# Side-chain replacements in a minibinder against a KTSC domain protein

The surface covered by the binder consisted of a β-strand, nearby loops and adjoining helices on the target, a KTSC domain-containing protein from Adhaeribacter. The binder was an 88-residue minibinder, and each round applied one or two replacements to the best design so far. All structures and effects on binding described here came from computational prediction, not from laboratory tests.

Target sequence: MNRKYLQSSNVSAVRYQPFTGLLEIAFHDGQVYQYFKVPAKLYSDMMHASSHGNFFNYNIRRQFTYRKLG

Starting binder sequence: SVTIRYSASVRRTDSGQWELKLIARMRDDDTGEEIPDIQVFLLDSRDALKAEIRKKLAESGANVDVMSDEEREPRKAFLERLRGVLSQ

## 1. E19→M

E19 lay on the binder's second strand and had no assignable contacts, because the starting design could not be placed reliably on the target. The replacement made little difference to predicted binding and was not kept. The placement remained uncertain with methionine.

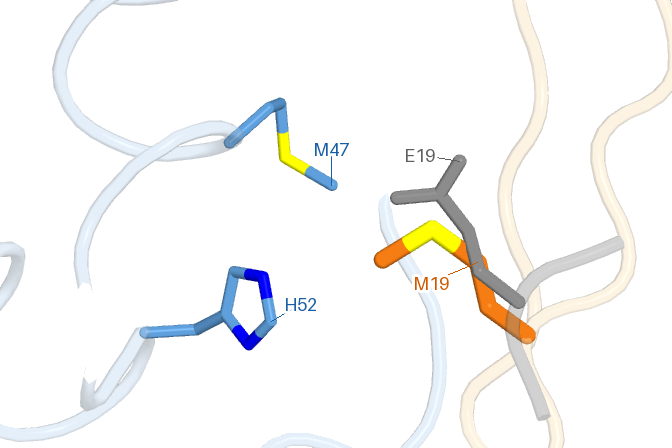
Close-up of E19→M, with the old side chain in gray, the new one in orange and target residues M47 and H52 in blue. Throughout, dashed lines are the polar contacts of just the one model drawn; the text follows the consensus of the predictions, so the two can differ.

## 2. P36→M

P36 sat on the binder's third strand, likewise without a defined partner. With P36→M, the binder was expected to bind far more tightly, and the replacement was carried forward.

The complex now had a credible arrangement, with M36 resting against target P18. Proline lacks a backbone NH and fits poorly into regular β-structure, so removing it may have helped the third strand pair with the target. Methionine also offered a flexible nonpolar side chain to the target's proline ring.

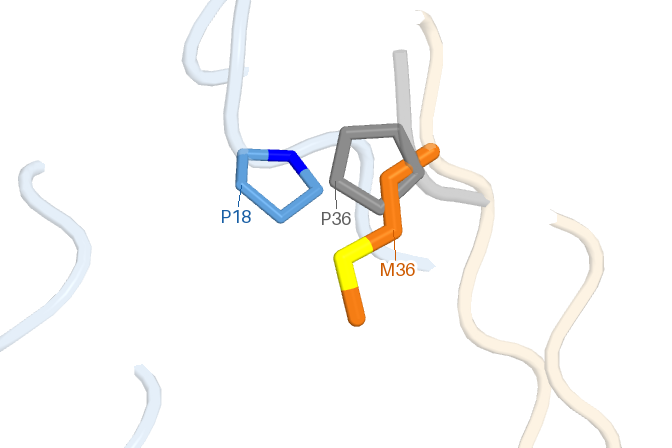
P36→M beside target P18.

## 3. V40→I

Binder V40, on the third strand, formed a backbone hydrogen bond with target V14 and packed against target M47. The model indicated greatly impaired binding for V40→I, so valine stayed. The variant had no reliable placement, which suggested that there was little room here for even one more carbon.

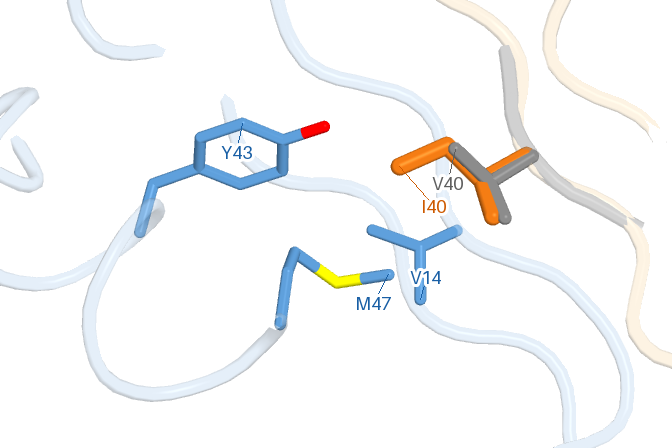
V40→I laid onto the earlier design's pose, with target V14, Y43 and M47.

## 4. I38→T + L42→Q

On the binder's third strand, I38 paired its backbone with target Y16 and lay against target P18 and Y43. Binder L42 paired with target S12 and contacted target V11 and H52. Together, the replacements made predicted binding far worse, and both were dropped.

The binder moved to a different pose in which neither new residue held a steady contact. Polar groups probably suited these largely nonpolar patches poorly, although the effects of the two replacements could not be separated.

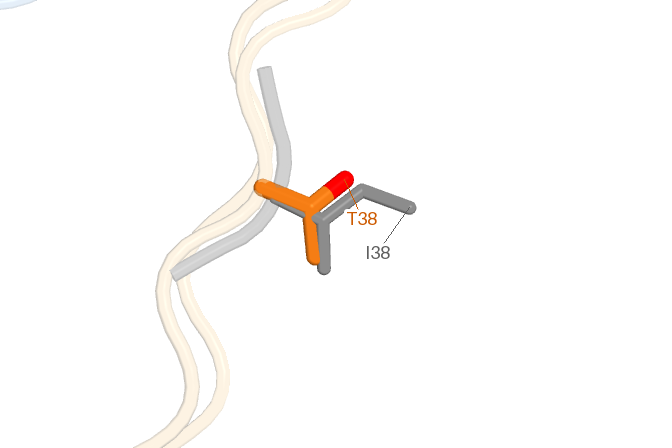
I38→T with the old binder laid onto the new pose and no target residue close enough to draw.

## 5. E34→I + I38→S

Binder E34, early in the third strand, only grazed target F19, while I38 engaged target Y16, P18 and Y43. With this pair, the binder was expected to bind much less tightly, and neither replacement was kept.

The pose changed, leaving both new residues without lasting target contacts. As in round 4, losing the nonpolar bulk of I38 was a plausible cause, but neither round isolated it.

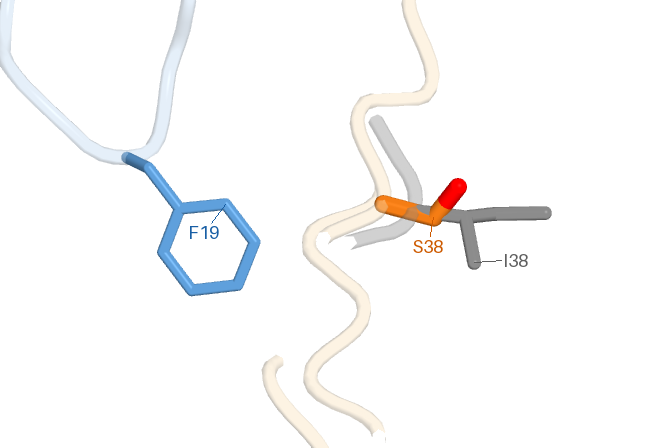
I38→S with target F19, the old binder laid onto the new pose.

## 6. D37→T

D37, on the binder's third strand, lay against target R15 and Q17, forming a salt bridge with the arginine and a hydrogen bond with the glutamine. The prediction for D37→T was impaired binding, so aspartate was retained.

In the altered pose, T37 only skimmed target S12 and A13. Threonine can form hydrogen bonds but carries no charge, so the lost pairing with target R15 probably mattered.

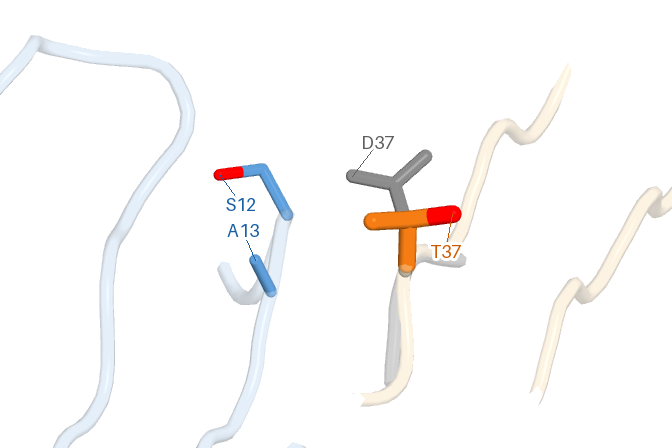
D37→T with target S12 and A13, the old binder laid onto the new pose.

## 7. D44→T

D44 occupied a binder loop and made marginal contact with target H28. The replacement left predicted binding about the same and was not adopted. T44 had no persistent target contact, suggesting that the original one contributed little.

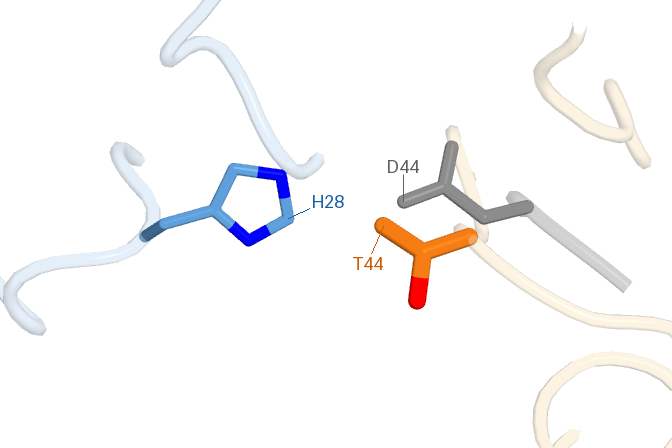
D44→T near target H28.

## 8. M36→F

Binder M36 rested on target P18. With M36→F, the binder was expected to bind far less tightly, and methionine stayed. No dependable pose emerged. Phenylalanine is also nonpolar, but its rigid ring may have fitted this spot less readily than a flexible chain.

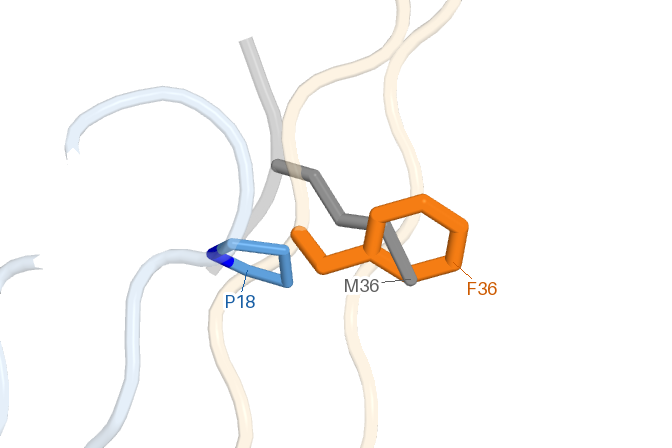
M36→F with target P18.

## 9. V40→L

Binder V40 paired with target V14 and contacted target M47. Modelling of V40→L gave severely impaired binding, and the replacement was discarded. The binder could no longer be placed with confidence. Leucine and isoleucine branch differently but are both larger than valine, pointing to size as the likely problem.

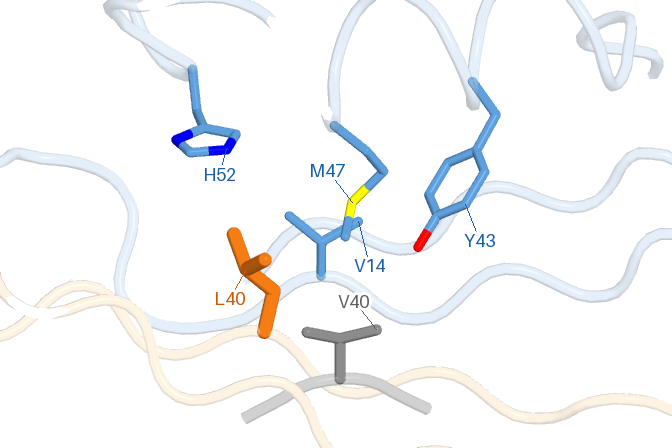
V40→L with target V14, Y43, M47 and H52.

## 10. M36→R

This round put arginine in place of binder M36, the partner of target P18. It made predicted binding much worse and was rejected.

The pose became uncertain, perhaps because a charged group was a poor match for the target's proline ring. Together with round 8, this suggested that the gain in round 2 depended on methionine itself and went beyond simply removing proline.

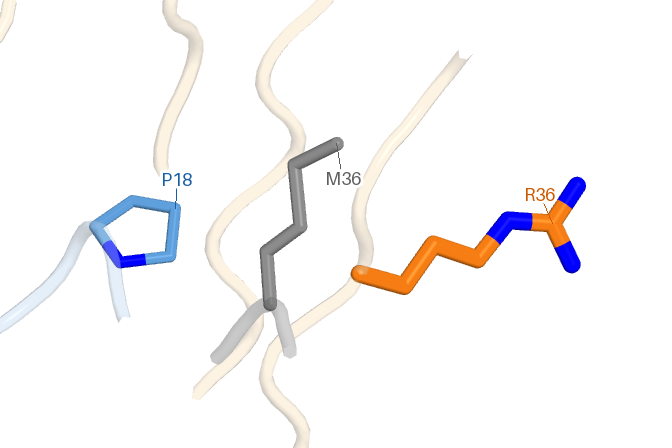
M36→R with target P18.

## 11. I38→L + V40→Y

Binder I38 contacted target Y16, P18 and Y43, and binder V40 contacted target V14 and M47. With both replaced, the binder was expected to bind far less tightly, so the original residues remained.

There was no trustworthy pose to inspect. A bulky tyrosine would be hard to accommodate if position 40 was as cramped as it seemed, though the change of shape at position 38 may also have contributed.

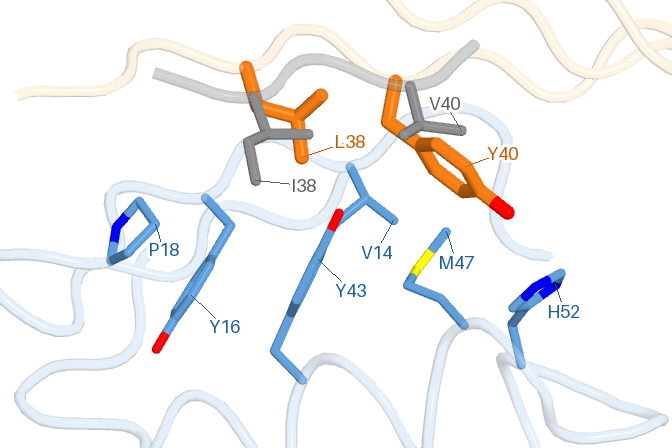
I38→L + V40→Y laid onto the earlier design's pose, with target V14, Y16, P18, Y43, M47 and H52.

## 12. L42→F

Binder L42 hydrogen-bonded through its backbone to target S12 and sat against target V11 and H52. The model indicated improved binding for L42→F, and this became the best design so far.

F42 preserved those interactions and added packing against target S12 and M47. The broader aromatic side chain probably filled the space between the target's strand and helices more completely.

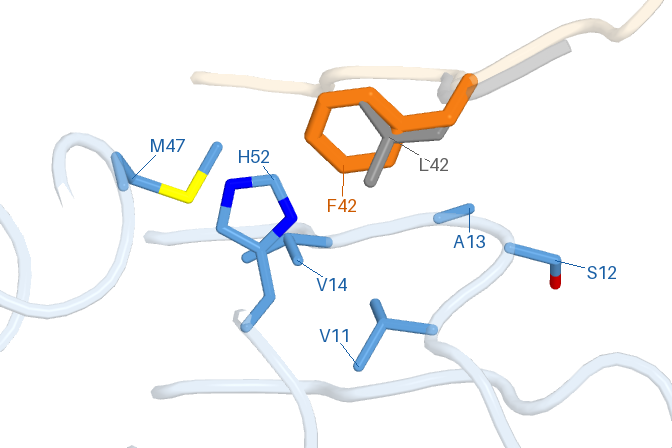
L42→F with target V11, S12, A13, V14, M47 and H52.

## 13. D37→N

Binder D37 still held its salt bridge to target R15 and its hydrogen bond to target Q17. Asparagine made computed binding far worse and was not kept.

The binder shifted, and N37 merely brushed target S12 and A13. Asparagine is nearly the same shape as aspartate but neutral, which strengthened the inference that the negative charge was important.

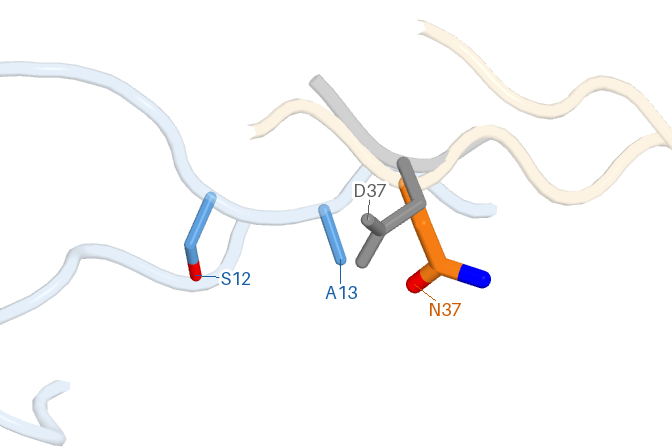
D37→N with target S12 and A13, the old binder laid onto the new pose.

## 14. A8→L + I35→R

A8, on the binder's first strand, had no consistent target contact, and I35, on its third, lightly touched target F19. With A8→L + I35→R, the binder was expected to bind more tightly, and both replacements were carried forward.

L8 gained no steady contact, and R35 still only grazed target F19. The contacts did not explain the gain, and neither replacement could be credited alone.

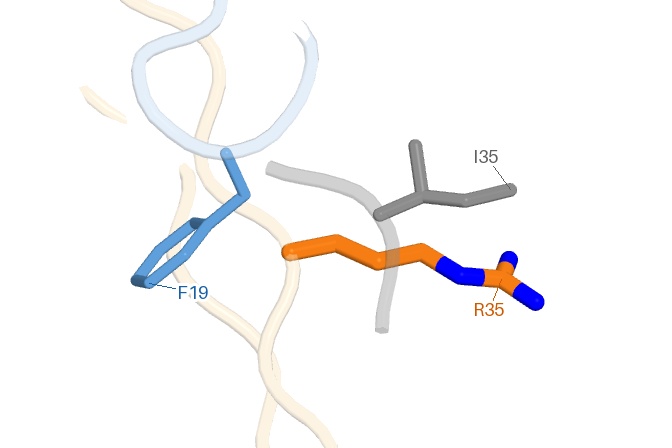
I35→R near target F19.

## 15. R35→W

Binder R35 made only glancing contact with target F19. The prediction for R35→W was greatly impaired binding, so arginine stayed. W35 touched the same target residue just as lightly, leaving the loss unexplained by the contacts.

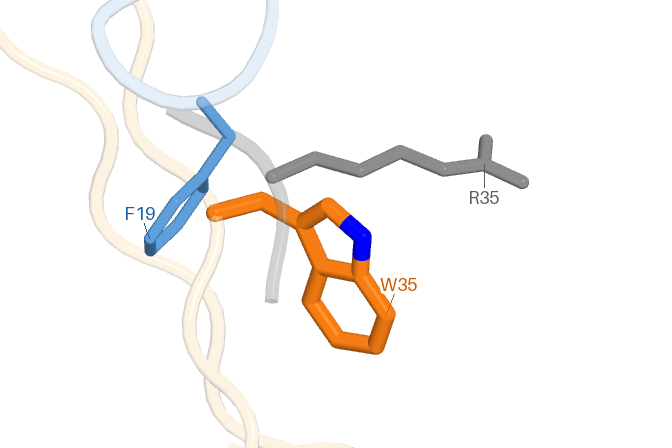
R35→W near target F19.

## 16. F42→A

Binder F42 paired with the backbone of target S12 and, in the best design so far, packed against target M47 and H52. Trimming it to alanine made predicted binding far worse, and phenylalanine was retained.

The variant had no reliable placement. The order of alanine, leucine and phenylalanine, from least to most favored, suggested that this site rewarded nonpolar bulk.

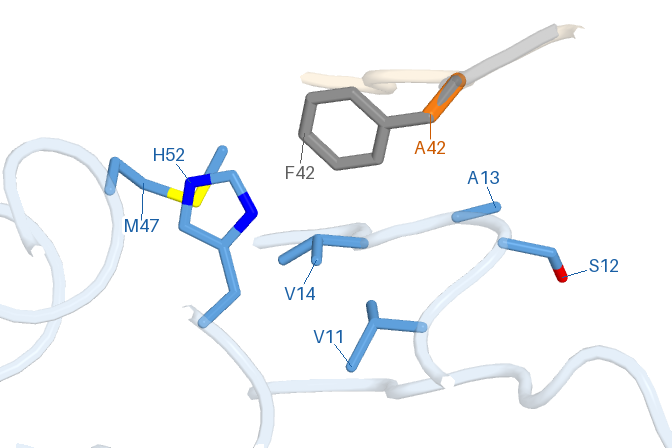
F42→A laid onto the earlier design's pose, with target V11, S12, A13, V14, M47 and H52.

## 17. M36→F + F42→L

Binder M36 by now contacted target P18 and F19, while F42 engaged target S12, M47 and H52. With these replacements, the binder was expected to bind much less tightly, and both were dropped.

F36 kept target P18 but lost F19, and L42 kept target S12 and H52 but lost M47. Elsewhere, binder R35 gained packing against target F19, as did binder I38 against target Y16. Binder E34 stopped packing against target F19, and binder D37 lost its hydrogen bond to target Q17. Both new residues had been less favored in single comparisons (rounds 8 and 12), so both probably contributed.

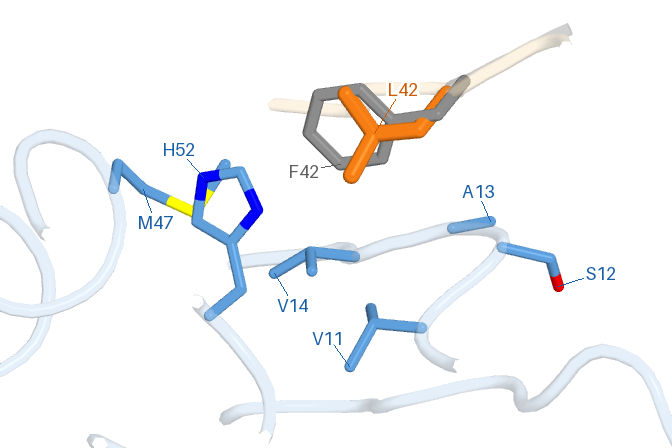
F42→L with target V11, S12, A13, V14, M47 and H52.

## 18. R35→E

This round reversed the charge of binder R35, which lay at the fringe of target F19. Modelling gave essentially unaltered binding, and arginine was left in place. E35 made the same faint contact, suggesting that the sign of the charge here mattered little.

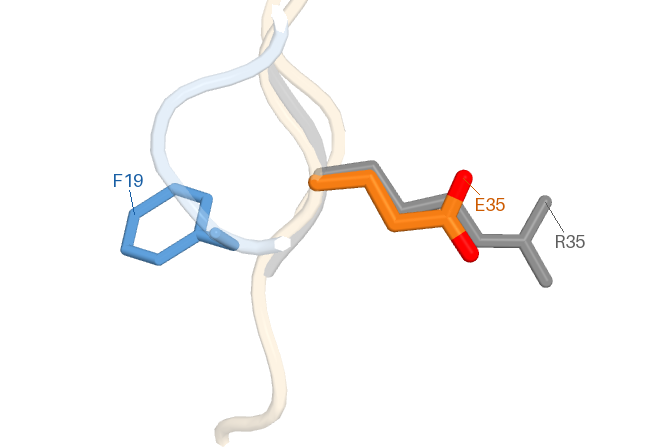
R35→E near target F19.

## The final design and what the predictions favored

The best design overall carried A8→L + I35→R + P36→M + L42→F. It had a confidently modelled interface and was predicted to bind far better than the starting design.

Final binder sequence: SVTIRYSLSVRRTDSGQWELKLIARMRDDDTGEERMDIQVFFLDSRDALKAEIRKKLAESGANVDVMSDEEREPRKAFLERLRGVLSQ

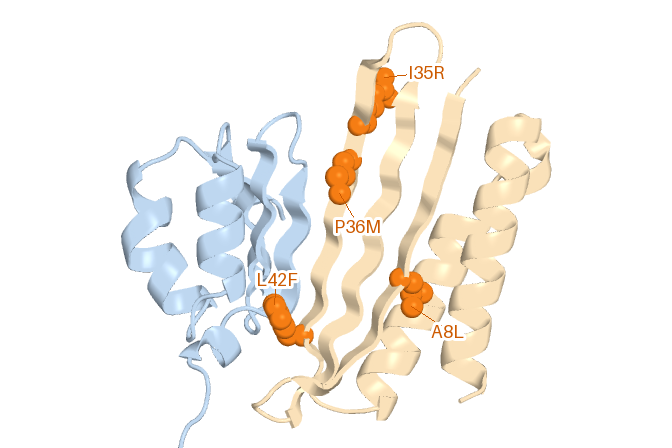
The whole final complex, with the target in pale blue, the binder in pale orange and side chains that differ from the start as orange spheres.

The predictions favored a binder strand paired with the target's strand, with backbone hydrogen bonds from binder I38, V40 and F42 to target Y16, V14 and S12, respectively. Binder E34, Q39 and F41 added packing against target F19, R15 and A13, respectively, though none was tested alone.

The preferred binder side chains were a flexible, nonpolar methionine at 36 against target P18 and F19, and a negatively charged aspartate at 37 for target R15 and Q17. Further along, the predictions favored a compact valine at 40 against target M47 and a large aromatic residue at 42 against target M47 and H52. Isoleucine appeared to suit position 38, against target P18 and Y43, although it was only ever replaced alongside another residue.

The choices to avoid, by these predictions, were proline, phenylalanine or arginine at 36, loss of the charge at 37, side chains larger than valine at 40, a small residue at 42, tryptophan at 35 and probably polar residues at 38.